A helical minibinder for an enterococcal sigma factor

The target was a sigma-70 family RNA polymerase sigma factor from Enterococcus diestrammenae, possibly a single domain of the protein. Its site was mostly helical, mixing aromatic, aliphatic and charged side chains with a short loop.

Target sequence: MTNEEMEELFKEYHGLMFRVLRRGGVFPAHSYFEDYWQELSLVLFQLMKEAPDRIGFLTAYNESWLFSHLLWRLSDIRRYQTRHVKEEVLELPVEELLQTTPEEHLDAAAVLERDALLMGFWNSLKPKQQGQLEKLWQAKSQKPPVSPALLSYYRTCLRKIFKKFCENF

Starting binder, 71 residues: SLEEEVKRAAKELFEEADKLEKESEENGGFVSDRSWREFSRKMEEYFEARREYNREALKFLRKADREVLLP

A model of the two together, with the target as the first chain:
Amino acid sequence: MTNEEMEELFKEYHGLMFRVLRRGGVFPAHSYFEDYWQELSLVLFQLMKEAPDRIGFLTAYNESWLFSHLLWRLSDIRRYQTRHVKEEVLELPVEELLQTTPEEHLDAAAVLERDALLMGFWNSLKPKQQGQLEKLWQAKSQKPPVSPALLSYYRTCLRKIFKKFCENF
Amino acid sequence: SLEEEVKRAAKELFEEADKLEKESEENGGFVSDRSWREFSRKMEEYFEARREYNREALKFLRKADREVLLP
Repeated sequence: MTNEEMEELFKEYHGLMFRVLRRGGVFPAHSYFEDYWQELSLVLFQLMKEAPDRIGFLTAYNESWLFSHLLWRLSDIRRYQTRHVKEEVLELPVEELLQTTPEEHLDAAAVLERDALLMGFWNSLKPKQQGQLEKLWQAKSQKPPVSPALLSYYRTCLRKIFKKFCENF
Repeated sequence: SLEEEVKRAAKELFEEADKLEKESEENGGFVSDRSWREFSRKMEEYFEARREYNREALKFLRKADREVLLP
């Protein structure tokens, strides 16, 4: 099957892919949505590539089987969530990344690894915890909206989470 | 805010996804080129909003790393 034929056939399965993502807990607002969509797209294209034509594909694979197969693949992909964060960071212009990092220790690979670590940590936090980190940073530059005792608690909790995340990265 | 833009774009994308899913169910898995183009446009808008959010989040995290997360 040609690439053009696969692209036309693929359009017909976009609804199915959204149902798979929704069942797997990946909503459009999810930070990894684009990565999961791309991964599932590659799985589906591989199945189409193995078929001789459109009729061959439709005969070999019904929607129920495709749904289950894609859902299992999504479950596999979610175990490597940290890897997708690295790929998102690598999509940013290298010049922009280097400009936001002190130049005295520039190593493009090390910078990208640290940025991937930070984005992975951020995306592993619940929205409430993300807000706690924002409040801690704001306290550095302006009057904090919360008490010093609560800020100290947030710092302790977030540093523990960050340490554990780094150990498994 | 960038979070509000991501939420808005995600809501619009979700609404287009529901339309596409209904069309697919009604037509044996098929959707029109027009429906796919509209969905694709919303998906591109969502991913652009998401990339802007991620860029600003990373700037924040680099500062927090140096000022809050390090011992």

All structures and outcomes here were computed from modeled interfaces, not measured. Each step changed the best binder so far, called the incumbent. Changed residues always belong to the binder, and the partners they touch to the target.

Step 1 combined L61H, E67Q and V68I. The starting binder had no reliable pose, so the old residues had no assignable partners. Computed binding went down. The variant also lacked a reliable pose, leaving the decline unexplained.

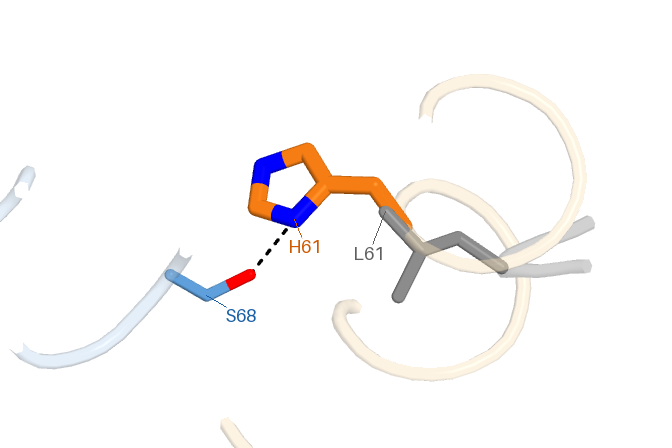
L61H near target S68, with the old binder overlaid on the new pose; close-ups show old side chains in gray, new ones in orange and target residues in blue. Throughout, dashed lines are the polar contacts of just the one model drawn; the text goes by what most predictions agree on, which may be fewer bonds.

Step 2 made the single change P71S at the C-terminus, again with no known contacts to lose. It was predicted to improve binding and gave a new incumbent. S71 hydrogen-bonded to target R159 through both backbone and side chain. Serine has a hydroxyl and a backbone NH that proline lacks, which may have helped anchor the tail.

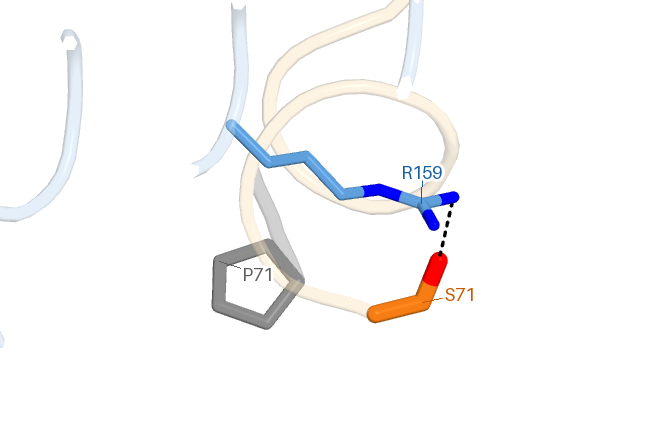
P71S with target R159.

Step 3 introduced E3D, F39Q and L70F. E3 had a salt bridge to K135 and a backbone hydrogen bond to the like-charged E134; F39 lay against F18 and P28, and L70 against L98. The set was predicted to be deleterious. No dependable pose remained, perhaps partly because glutamine suited a nonpolar patch poorly.

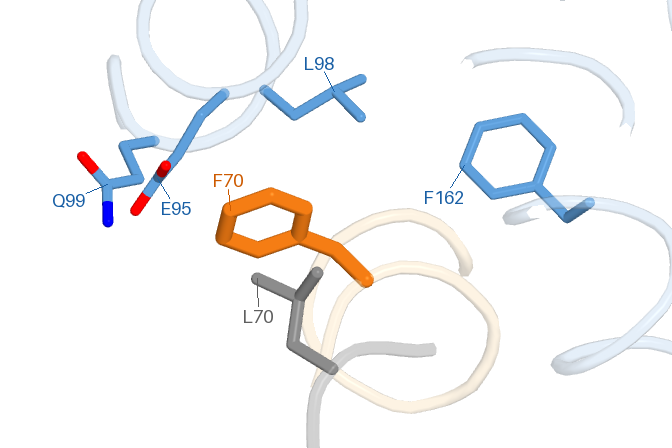
L70F with target E95, L98, Q99 and F162.

In step 4 came E3Y, F47L and R50Y. Besides E3's contacts, these involved F47's light touch on P28, H30 and E34, and R50's hydrogen bond to Q130. Computed binding fell sharply. The pose became uncertain, possibly because two charged side chains with polar partners had turned aromatic.

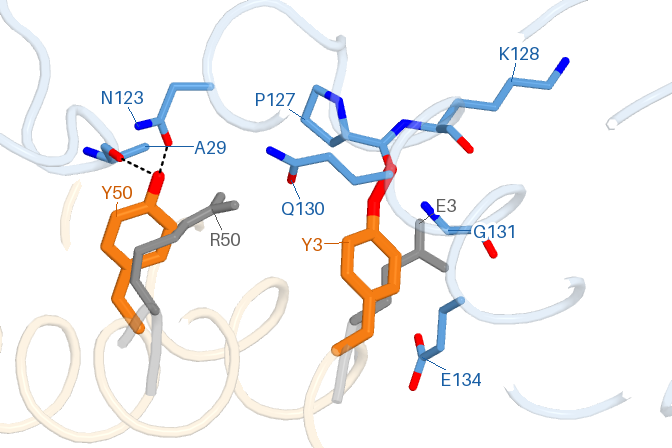
E3Y and R50Y with target residues including Q130, G131 and E134.

Step 5 tried D65N, L69Y and L70M. D65 grazed L98 and R114, L69 rested on F121 and F162, and L70 on L98. These changes were predicted to impair binding severely. With no settled pose, disrupted leucine packing was only a plausible cause.

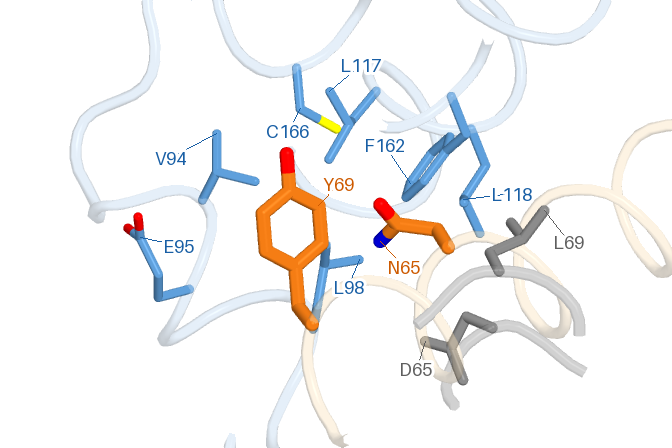
L69Y and D65N overlaid on the earlier pose, near target L98, L118 and F162.

Step 6 tested R66Y alone. R66 lay along Q99, T100 and T101 and hydrogen-bonded to the backbone of Q99. Computed binding went down. The variant could not be placed with confidence, suggesting that this incumbent relied on the arginine's contacts.

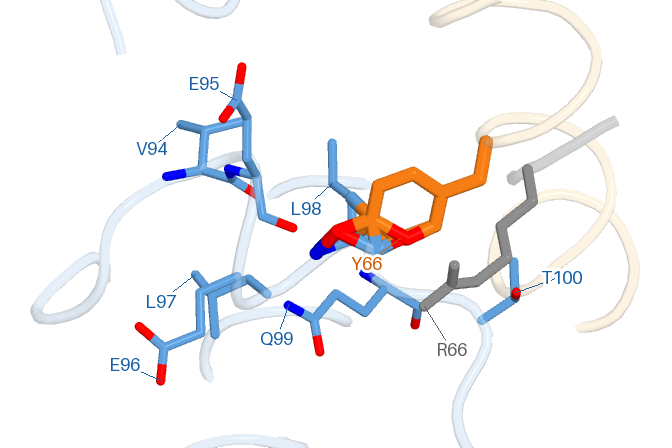
R66Y beside target residues V94 to T100.

Step 7 joined E3L, F60Y and L69S. E3 engaged E134 and K135, F60 sat against L133, L136, W137 and K140, and L69 against F121 and F162. The predicted effect was strongly deleterious. No clear pose emerged; losing a salt bridge or bringing hydroxyls into nonpolar contacts could each have contributed.

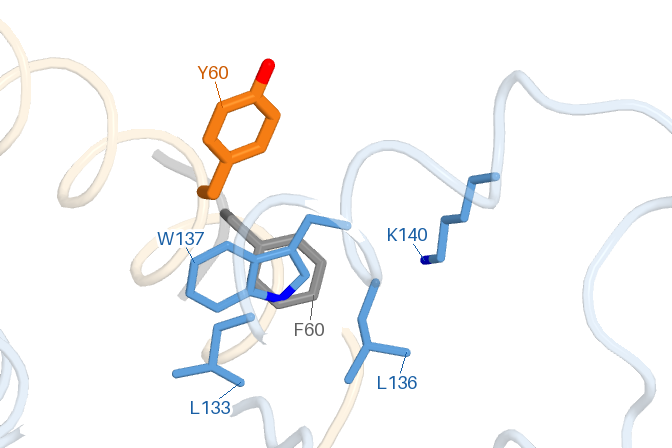
F60Y with target L133, L136, W137 and K140.

Step 8 paired E3L with R66Y, replacing the residues that met E134 and K135 and the Q99 to T101 stretch. Computed binding dropped steeply, again without a trustworthy pose. The fall exceeded that for R66Y alone, hinting that E3 mattered too.

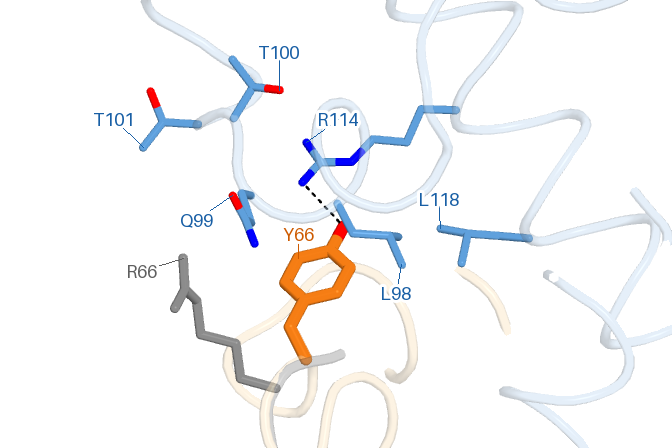
R66Y with target residues including L98, Q99, T100 and T101.

Step 9 comprised D18P, G29E and R50Y. D18 formed a salt bridge with R22, G29 brushed E12, G15, L16, R19 and E63, and R50 bonded to Q130. Binding was predicted to be greatly impaired. The pose was unresolved, and a proline inside the binder's first helix was one likely liability.

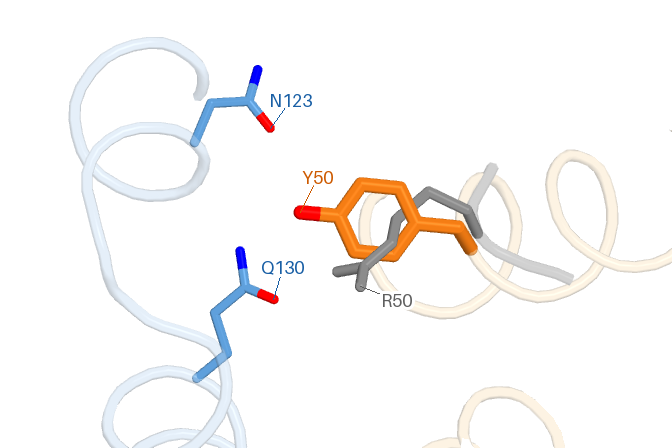
R50Y overlaid on the earlier pose, with target N123 and Q130.

Step 10 brought F14L, M43W and Y53W. F14 contacted F27, P28 and A29, and M43 contacted F33. Y53 lay among W122, Q130, E134 and W137, hydrogen-bonded to the Q130 backbone. Computed binding went up, and all three changes were kept. L14 retained only P28, W43 reached F33 and E34, and W53 preserved the tyrosine's packing while bonding to E134 instead. The broad indole may have suited this partly aromatic, partly polar surface, although its contribution was not isolated.

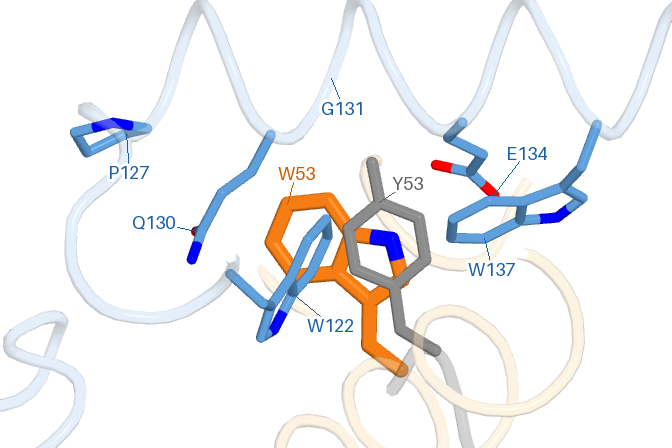
Y53W with target residues including W122, Q130, E134 and W137.

Step 11 made only A10K, at a position with no persistent target contact. It was predicted to be highly deleterious, and no reliable pose survived. Lost contacts could not explain this; a long, charged side chain may have crowded the nearby target loop at P28 and A29.

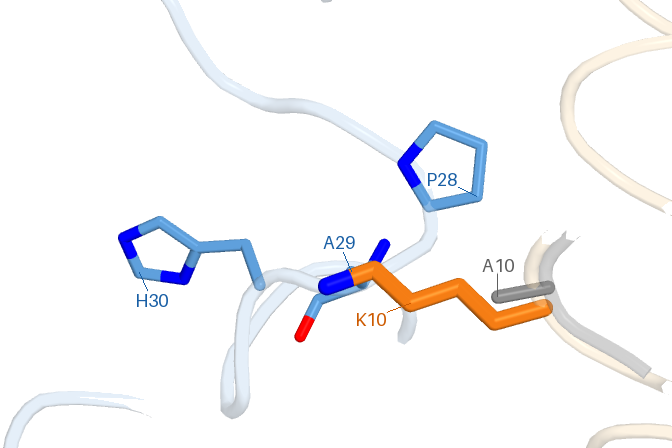
A10K overlaid on the earlier pose, with target P28, A29 and H30.

Step 12 applied G28R, R66H and L69N. G28 just reached E63, R66 now only skimmed L98 to T101, and L69 leaned on F162. Computed binding declined. None of the new residues held a steady contact, and the pose shifted: binder W53 and A57 left target W137, while binder L61 found W122 and binder L70 found L158 and F162. These gains apparently did not offset the losses.

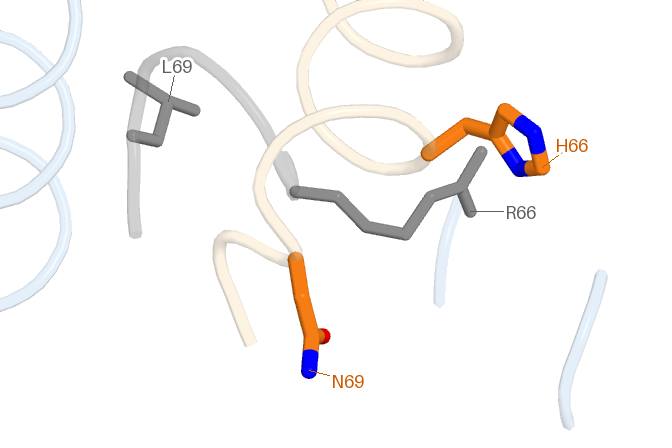
L69N and R66H, with the old binder overlaid on the new pose and no target residue close enough to draw.

Step 13 coupled E3L and L14V. E3 by now touched G131 as well as E134 and K135, and L14 met P28. The pair was predicted to impair binding markedly. The pose was indeterminate; leucine could not form the salt bridge, and the shorter, branched valine may have fitted the helix and its partner less well.

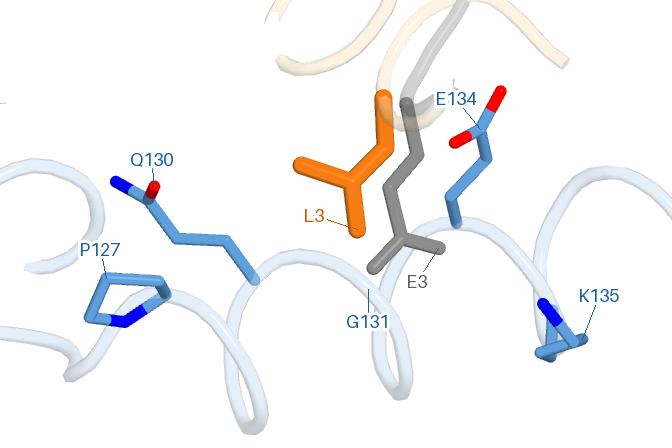
E3L overlaid on the earlier pose, near target G131, E134 and K135.

Step 14 grouped S1H, W53I and L69Y. S1 glanced off E134 and Q138, W53 spanned W122, Q130, E134 and W137, and L69 met F162. Computed binding went far down. There was no credible pose, and isoleucine probably could not cover the indole's surface, though the other changes might share the blame.

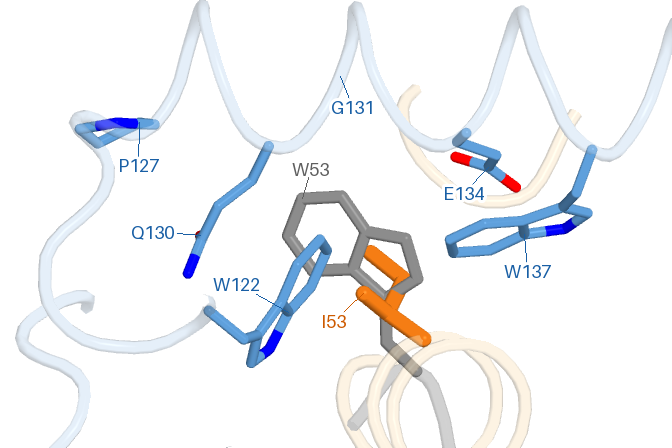
W53I overlaid on the earlier pose, near target W122, Q130, E134 and W137.

Step 15 made F30R, W36Y and R66Y. F30 lay on E12, W36 on H14, and R66 only loosely along L98 to T101. The combination was predicted to be beneficial and became the incumbent. R30 formed a salt bridge with E12 and packed against Y13 and L58, despite the like charge of nearby R54. Y36 touched K11 and H14, Y66 settled on L98, and binder L20 and E21 gained contacts with H14, G15 and F18. Arginine plausibly complemented the acidic E12 better than phenylalanine. R66Y, deleterious in the step 6 prediction, may have cost less now that the Q99 hydrogen bond was already gone, or been outweighed by its companions.

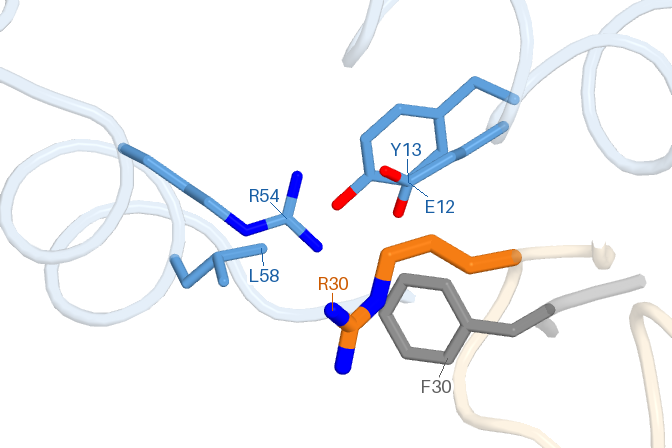
F30R with target E12, Y13, R54 and L58.

Step 16 was the reversion S71P; the serine's backbone now hydrogen-bonded to K163. Computed binding fell heavily, and the pose became unreliable. As in step 2, the model preferred serine, perhaps because proline's ring restricted the terminal backbone and its hydrogen bonding.

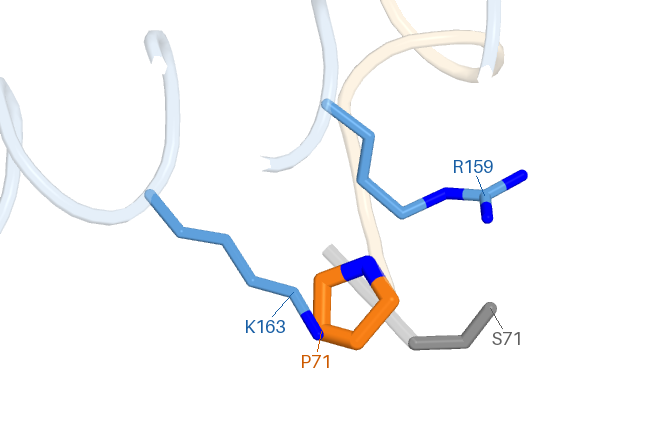
S71P overlaid on the earlier pose, with target R159 and K163.

Step 17 combined W43M and Y46L. W43 contacted F33 and W37, while Y46 lay on P28 and hydrogen-bonded to the backbones of P28 and A29. The changes were predicted to improve binding greatly, and both were retained. M43 kept W37, and L46 packed against P28 and F33 without the hydrogen bonds. Binder A10 gained P28 and A29, and binder L13 gained F33. Two smaller side chains may have let the first helix approach the target loop, consistent with the lysine result in step 11.

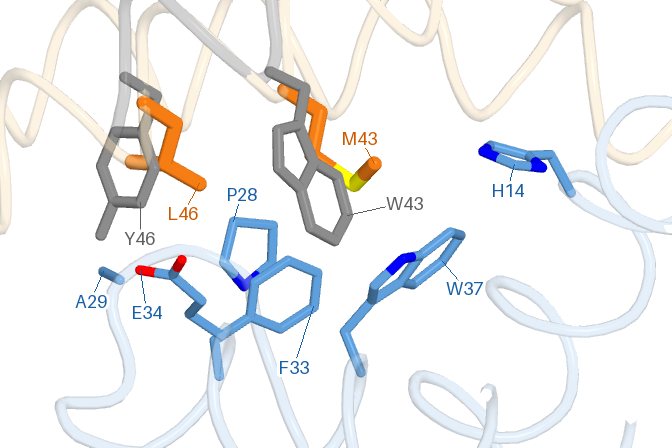
W43M and Y46L with target residues including P28, A29, F33 and W37.

Step 18 tried A57E and L69M. A57 sat against W122 and W137, and L69 against F162. Computed binding went down substantially. No firm pose was found; forcing a carboxylate against two tryptophans seemed the likelier cause, though the changes were not separated.

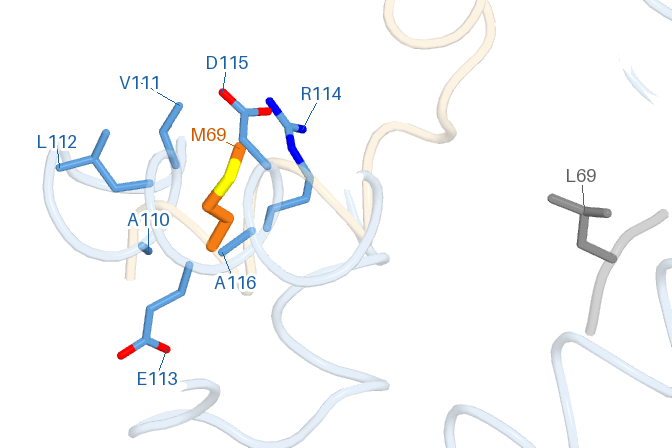
L69M overlaid on the earlier pose, beside target residues A110 to A116.

The step 17 design was the best overall, with a confidently modeled interface and far better predicted binding than the start. It carried F14L, F30R, W36Y, Y46L, Y53W, R66Y and P71S, with position 43 back at methionine.

Final binder: SLEEEVKRAAKELLEEADKLEKESEENGGRVSDRSYREFSRKMEELFEARREWNREALKFLRKADYEVLLS

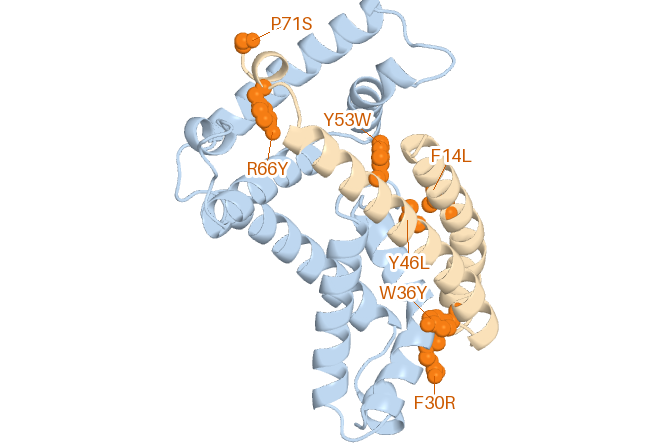
The whole final complex, with the target pale blue, the binder pale orange and side chains that differ from the start as orange spheres.

The predictions favored two main nonpolar regions. Against target F18, P28, A29, F33 and W37, they favored a small binder A10, aliphatic L13, L14, M43 and L46, and aromatic F39 and F47. Against target L118, F121, W122, L133 and W137, they favored a broad binder W53 and a small A57, supported by F60, L58 and L61. In the binder's tail, L69 and L70 covered target F162, Y66 met L98, and S71 bonded to K163.

Complementary charges bordered this packing: binder R30 with target E12, binder D18 and E21 with R22, E25 with R19, R51 with E34, and R62 with D115. Binder R50 hydrogen-bonded to target Q130.

The clearest things to avoid, according to the predictions, were lysine at binder position 10 and proline at 71. The model also disfavored every variant that replaced E3, R50 or L69, and those with a charge at 57 or a smaller residue at 53, but these changes always came with others, so each warning is less certain.